The starting design is an antibody Fv directed at a DUF6894 domain-containing protein from Alphaproteobacteria.

Target: MPHFYFHIFNDQDTIDREGLELPDFAAARKTAVSEARILAGESIRRGHLNLGHRIDIEDDAGKITPVAFRDAFTIEG

Starting design: VH: QVQLVQSGAEVVKPGASVKVSCKASGYTYTSALYHWVRQAPGQGLEWIGSIFTLTNYPNYAQKFQGRATLTVDTSISTAYMELSRLRSDDTAVYYCTRRDRLARDGIDVWGKGTTVTVSS VL: DIVMTQTPLSLSVTPGQPASISCKSSQSLLGPFGSNYLSWYLQKPGQSPQSLIYKASDRASGVPDRFSGSGSGTDFTLKISRVEAEDVGVYYCGQHKYQPYTFGSGTKVEIK

Computed backbone of the complex, before any changes:
Amino acid sequence: MPHFYFHIFNDQDTIDREGLELPDFAAARKTAVSEARILAGESIRRGHLNLGHRIDIEDDAGKITPVAFRDAFTIEG
Amino acid sequence: QVQLVQSGAEVVKPGASVKVSCKASGYTYTSALYHWVRQAPGQGLEWIGSIFTLTNYPNYAQKFQGRATLTVDTSISTAYMELSRLRSDDTAVYYCTRRDRLARDGIDVWGKGTTVTVSS
Amino acid sequence: DIVMTQTPLSLSVTPGQPASISCKSSQSLLGPFGSNYLSWYLQKPGQSPQSLIYKASDRASGVPDRFSGSGSGTDFTLKISRVEAEDVGVYYCGQHKYQPYTFGSGTKVEIK
């Protein structure tokens, strides 16, 4: 099963040490979106949100695909 | 602080199944990997498998494939390990561990273990 | 499966003296950003294992600075600069780079 790493770039960089075995990149992107929403929610509870923060997905070939927090949810108002 | 509370000791007969629970509390993030590790009397540590909370997708060591079933109920923050067709050499302490996916340190937190004794 | 070889299997130490435990893996545990997928655990008598070191060299929260980990790739070392009575137990290294995750056979540390 493909292995993906999920590196977090927010107030400090957090390099994924273990990664996850997931069936495909669509599952990896869904995971990154879900984890970005969790982190964004925690940031909002502390009174701020930086939409430029991101999770970078690294696949087995070393390809990096960024998922910015702004791309994990919609903002209306 | 993260804590893992495991279900109590079990004495079971060969051929039966056992289901061990592992309830988590005090964590910051719901995204986590649970691992199950066992330790037979006087022996070292043996990895059984893992399960990811966001997908509820398990992975198993080949030795346990087909006998172990890992699940997570996120509504009550509880991971489960079921082991079927028990044999005397399955007698061990069964530990759950939890690794927070979003924590900087990636530290394993260990439960206290659940003693499973398989005897006729 | 990655084989983890720990040496020595047991170690008897005079209080206040250093101790050193070796862990060798059959394959490199080095990750894509320079971190090693190698952890150290202590199982005190009658207790569950507890994390000491992760990423080969980073101490878990609350672990005294007399514990240090080093090494990279296939060769890793845990050092205790001054062994105390509370350090008695079985030390395990474990790898989490490749499934199935595997552990060394353990090193029993005792006080003379």

Binder residues carry H: (heavy) or L: (light), target residues have no prefix, and numbering is sequential along each chain. All structures and outcomes here come from computation, not from an assay.

The heavy chain lies against a target helix, with H:Y29 on I38 and E42, H:S31 hydrogen-bonded to E35, and H:F52 on T31 and the loop residue L20. H:R99 forms a salt bridge with E18, and H:R101 with D16 and E35. Alongside, L:F33 rests on H7 and I15. Each design mutates the template, the best design so far.

## Design 1

Should H:L102K with L:Q99G keep, gain or lose binding? It is predicted to lose some. Lysine trades leucine's packing against E35, I38 and L39 for a salt bridge to E42, while glycine replaces packing on E21 with a backbone hydrogen bond. Lost hydrophobic contact may outweigh the new bonds.

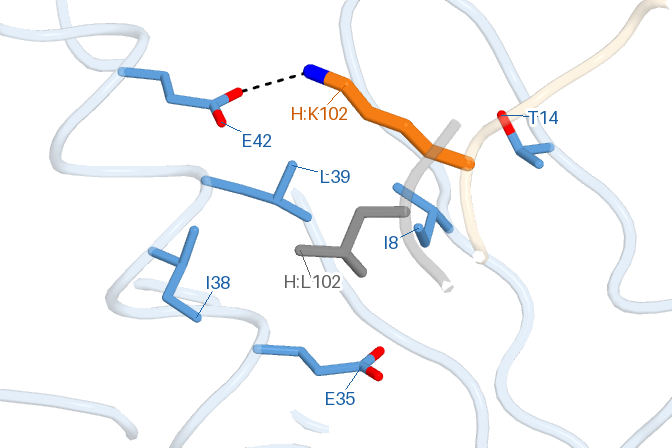
H:L102K near I38, L39 and E42, with the old side chain gray, the new orange and target residues blue. Throughout, dashed lines are the polar contacts of just the one model drawn; only those that persist from model to model count as bonds in the text.

## Design 2

What would you anticipate from H:S31Y? A large decline in predicted binding. Serine hydrogen-bonds to E35, whereas the tyrosine variant cannot be placed reliably. The ring may be too bulky to sit so close to the helix.

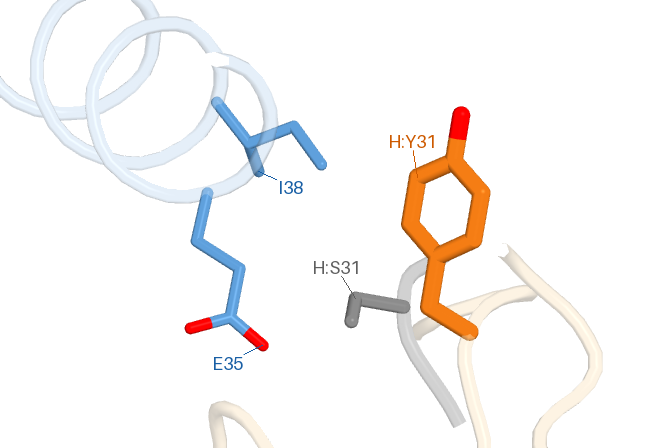
H:S31Y with E35 and I38.

## Design 3

Could H:T55L with L:P32I boost affinity? Yes, a gain is predicted. Where threonine only grazes L22 and T31, leucine settles against A27 and K30. Isoleucine loosens proline's contact with E58, so the new helix packing is the likelier cause, though neither mutation is tested alone. Both enter the template.

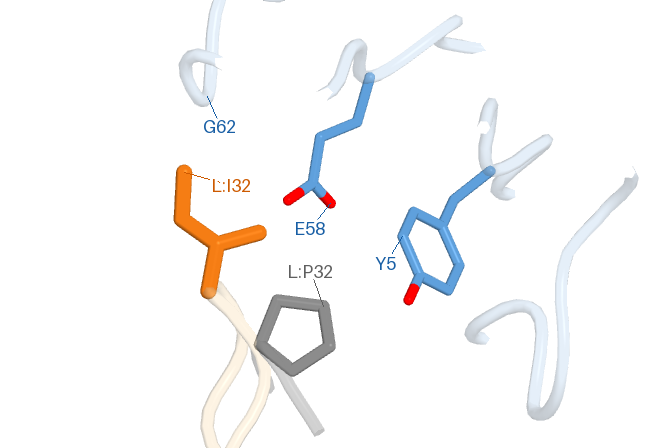
L:P32I with Y5, E58 and G62.

## Design 4

Is H:F52Y with H:L102H likely to harm binding? Yes, the predicted harm is large. Both add polarity at hydrophobic contacts, H:F52 on L20 and H:L102 on I38 and L39. That may be the cost, but no dependable structure emerges to show it.

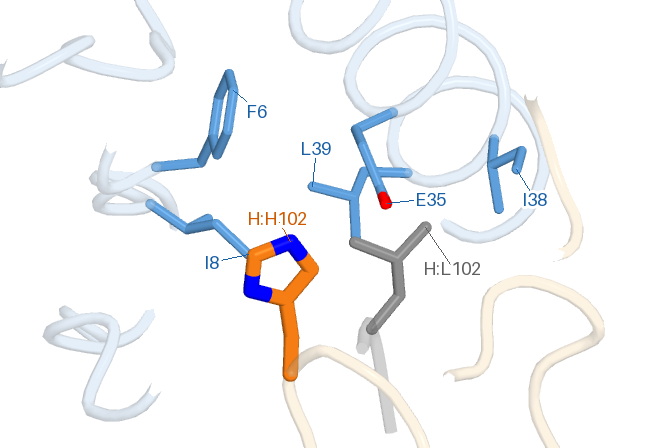
H:L102H with E35, I38 and L39.

## Design 5

How do H:S31G and L:F33Y affect the bound state? It is predicted to be destabilised. Tyrosine keeps H7, adds F9, I15 and I64, and hydrogen-bonds to D56. However, glycine gives up the bond to E35, and packing on E42 and E18 is lost elsewhere, which may matter more.

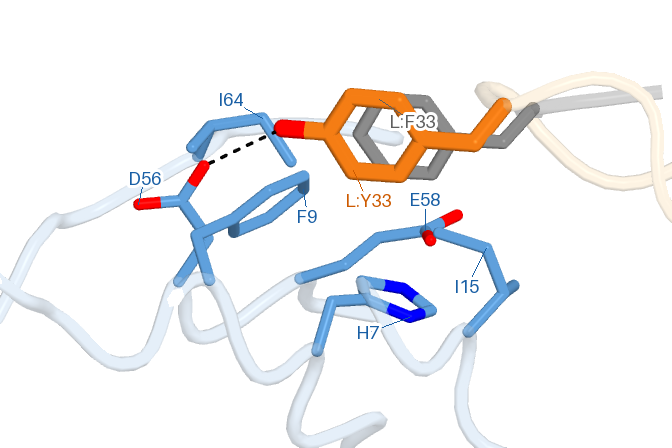
L:F33Y with H7, F9, I15, D56 and I64.

## Design 6

Would L:S35D keep, gain or lose binding? A loss is expected. Serine has no stable contact here, while aspartate lies against R17 and forms a salt bridge. These favorable-looking contacts do not explain the decline.

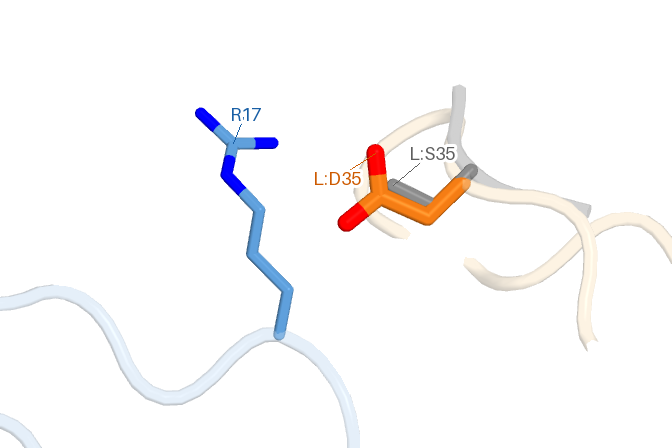
L:S35D with R17, the old binder overlaid on the new pose.

## Design 7

If you tried H:R104G, what would you expect? Essentially no change in predicted binding. Arginine merely brushes Q12 and glycine makes no lasting contact, so this side chain seems to contribute little in the current template.

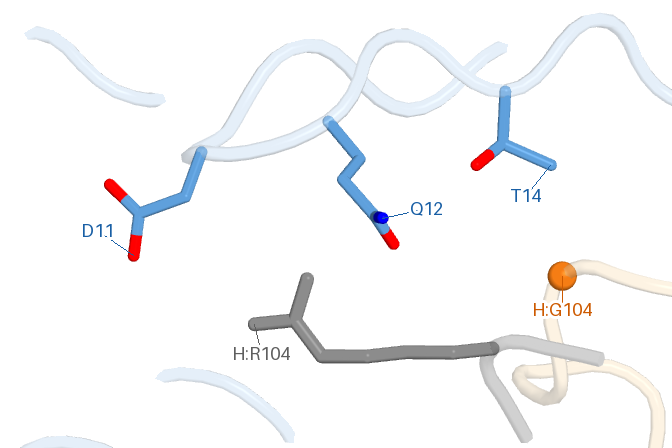
H:R104G with D11, Q12 and T14.

## Design 8

Could H:G106S with L:I32P strengthen binding? Yes, according to the prediction. The restored proline rests on Y5 instead of skimming E58 and G62. Serine loses glycine's backbone hydrogen bond to R17, while H:R104 gains a bond to T14. Either mutation could be responsible, and both carry forward.

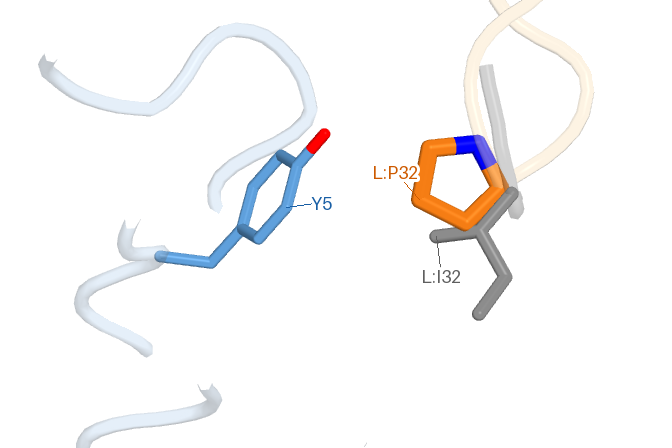
L:I32P with Y5, the old binder overlaid on the new pose.

## Design 9

Is H:L55Y likely to be harmful? Yes, predicted binding falls sharply. Tyrosine keeps A27 but exchanges K30 for L22, while H:F52 loses L22 and H:L54 loses E35. The larger ring probably disturbs its neighbours' fit.

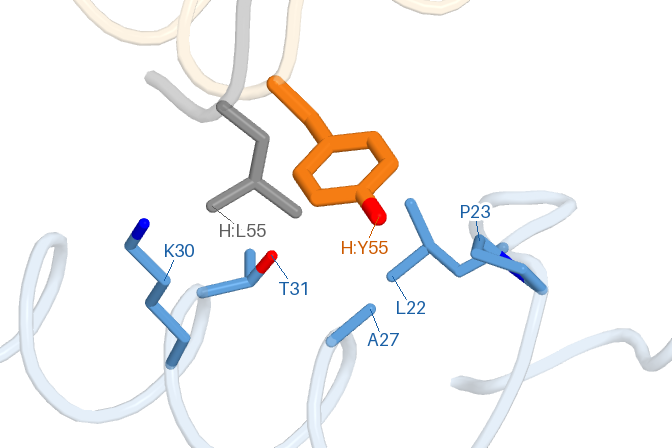
H:L55Y with L22, A27 and K30.

## Design 10

What do H:L54W and L:Y98R do to the bound state? The modelled complex is strongly destabilised. Leucine lies on S34, E35 and I38; tryptophan shifts to K30, T31 and S34, hydrogen-bonding to the last, and H:L55 loses K30. Neither residue at L:98 holds a target contact, so crowding along the helix is plausible but unproven.

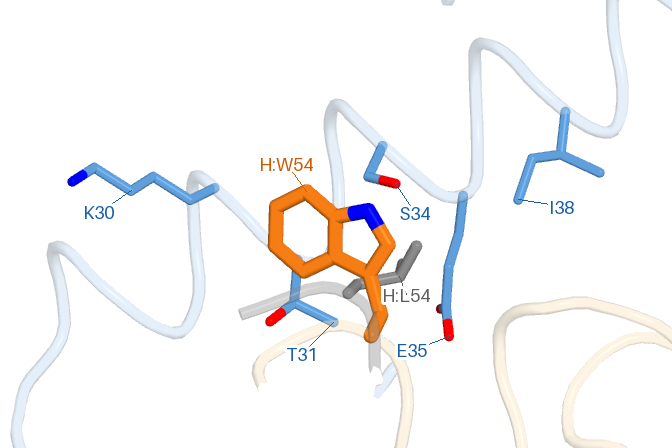
H:L54W with K30, T31, S34, E35 and I38.

## Design 11

Should H:F52Y with H:R101Q keep, gain or lose binding? A large loss is predicted. Glutamine cannot reproduce arginine's salt bridges to D16 and E35, and tyrosine adds a hydroxyl near L20, L22 and T31. The missing charge is a reasonable suspect, but the variant's placement is too uncertain to tell.

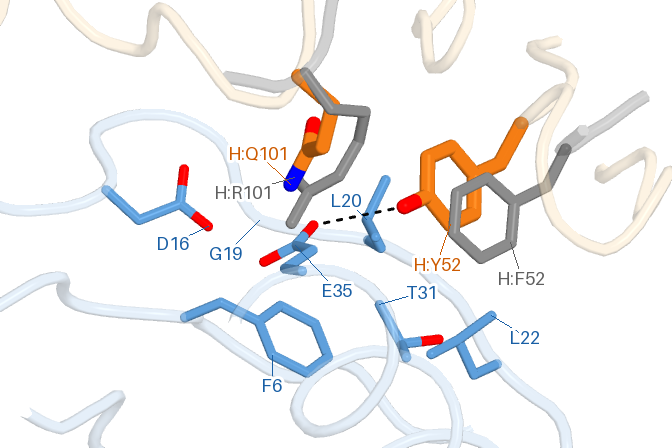
H:R101Q and H:F52Y with D16, L20, T31 and E35.

## Design 12

What would you anticipate from H:N59M with L:S35D? Essentially unchanged predicted binding. Methionine firms up a faint contact with M1, and aspartate adds a salt bridge to R17, which serine already touches. L:Q99 loses its hydrogen bond to E21, so gains and losses may cancel. The template stays.

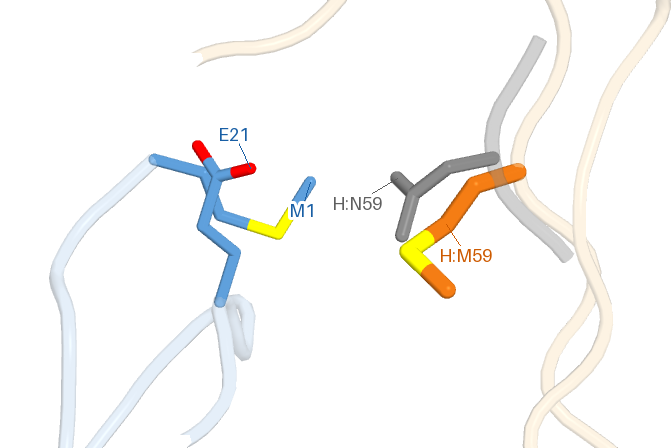
H:N59M with M1 and E21.

## Design 13

Could H:F52Y with L:F33L boost affinity? No, it is predicted to reduce it. Tyrosine gains a hydrogen bond to E35 but leaves L22. Leucine retains only H7 from a patch that also includes Y5, I15 and E58. Thinner packing at either site could be the cause.

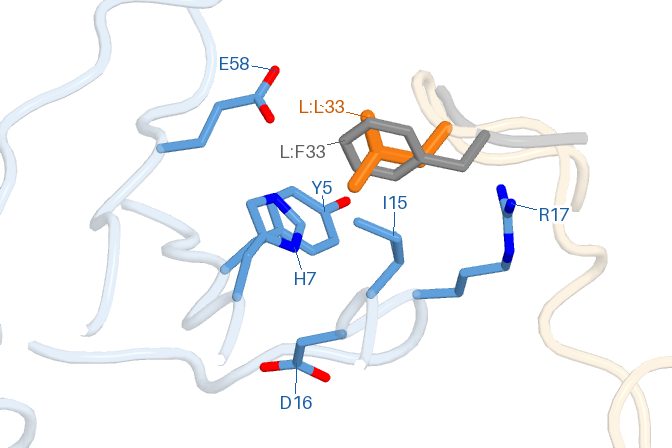
L:F33L with Y5, H7, I15 and E58.

## Design 14

Is L:Q99N likely to harm binding? No, it is predicted to be neutral. The shorter amide hardly reaches E21 and loses glutamine's hydrogen bond, suggesting that this bond is dispensable. The template keeps glutamine.

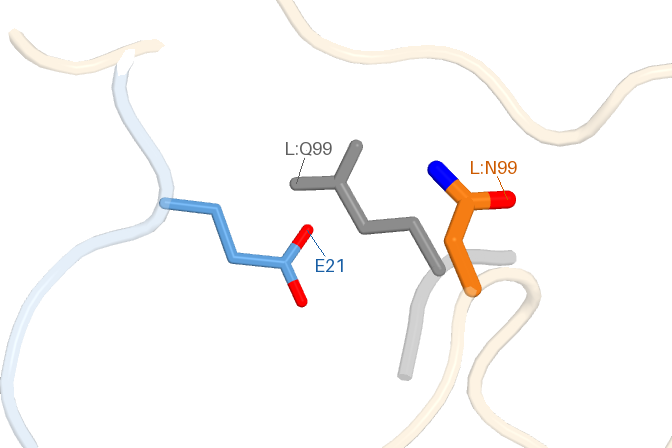
L:Q99N with E21.

## Design 15

How would you characterise the effect of H:L55K with L:F33M? The bound state is predicted to be much less stable. Lysine keeps K30 but loses A27, and brings like charges together. Methionine holds H7 and E58 but releases Y5 and I15. Both may weaken useful packing.

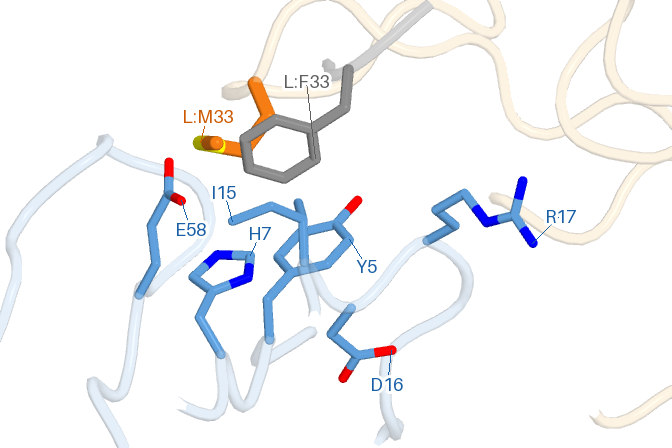
L:F33M with Y5, H7, I15 and E58.

## Design 16

Would H:A103P keep, gain or lose binding? A gain is expected. Neither residue makes steady contact with the target, but neighbouring H:R104 leaves Q12, packs against I8 and T14, and moves its hydrogen bond from T14 to the F6 backbone. Proline restricts backbone motion and may hold CDR-H3 in a better shape. It joins the template.

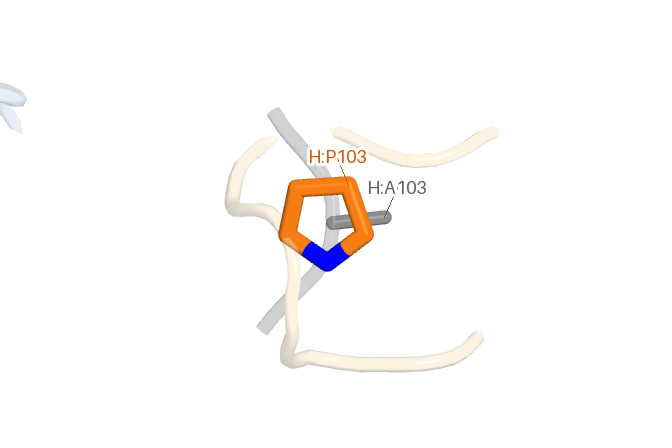
H:A103P, with no target residue near enough to draw.

## Design 17

If you tried H:L54F, what would follow? A decline in predicted binding. Like tryptophan, phenylalanine keeps S34 but leaves E35 for K30 and T31, and H:Y27 loses its hydrogen bond to E42. Aromatic rings seem to fit this spot less well than leucine.

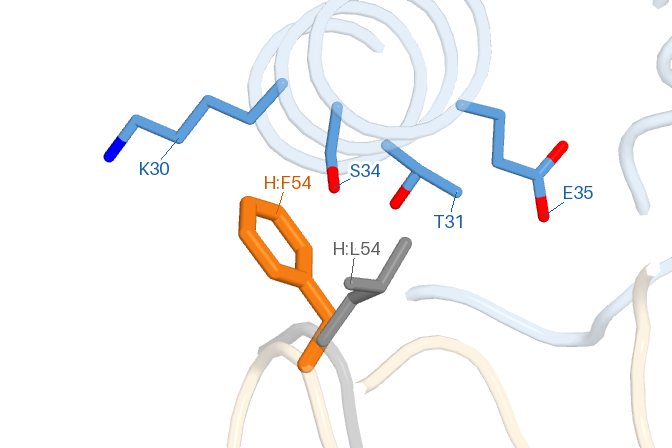
H:L54F with K30, T31, S34 and E35.

## The resulting design

Design 16 is the best overall and is predicted to bind far better than the start. It carries H:T55L, H:A103P and H:G106S, with the original L:P32 restored.

Final design: VH: QVQLVQSGAEVVKPGASVKVSCKASGYTYTSALYHWVRQAPGQGLEWIGSIFTLLNYPNYAQKFQGRATLTVDTSISTAYMELSRLRSDDTAVYYCTRRDRLPRDSIDVWGKGTTVTVSS VL: DIVMTQTPLSLSVTPGQPASISCKSSQSLLGPFGSNYLSWYLQKPGQSPQSLIYKASDRASGVPDRFSGSGSGTDFTLKISRVEAEDVGVYYCGQHKYQPYTFGSGTKVEIK

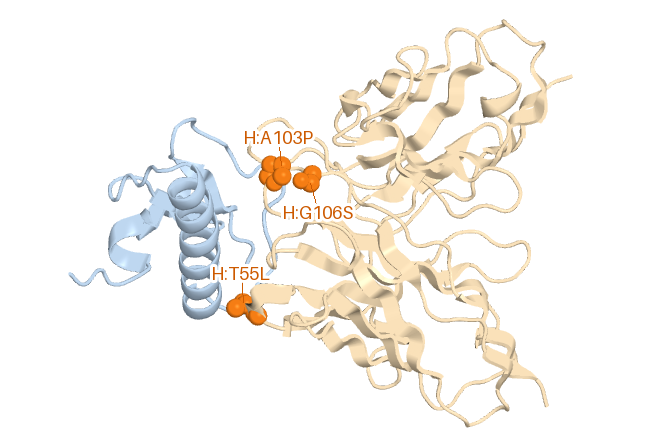
The final complex, with the target pale blue, the binder pale orange and side chains that differ from the start as orange spheres.

## What this target wants

The predictions favor moderately sized hydrophobic side chains along the target helix: leucine at H:55 for A27 and K30, at H:54 for S34 and E35, and at H:102 for I38 and L39. A small hydrogen-bonding serine suits H:31. Phenylalanine appears to suit H:52, over L20 and L22, and L:33, over Y5, H7 and I15, although these two positions and H:102 are only tested in paired mutations.

Arginines at H:99, H:101 and H:104 meet the acidic D16, E18 and E35 in the final model, with proline at H:103 apparently helping to position the last arginine. L:99 tolerates a shorter amide.

The predictions argue against aromatic bulk at H:31, H:54 and H:55 and, less directly, against polar replacements at H:52 and H:102 or removing the charge at H:101. A new salt bridge or hydrogen bond is not enough by itself to improve predicted binding, particularly when existing packing is lost.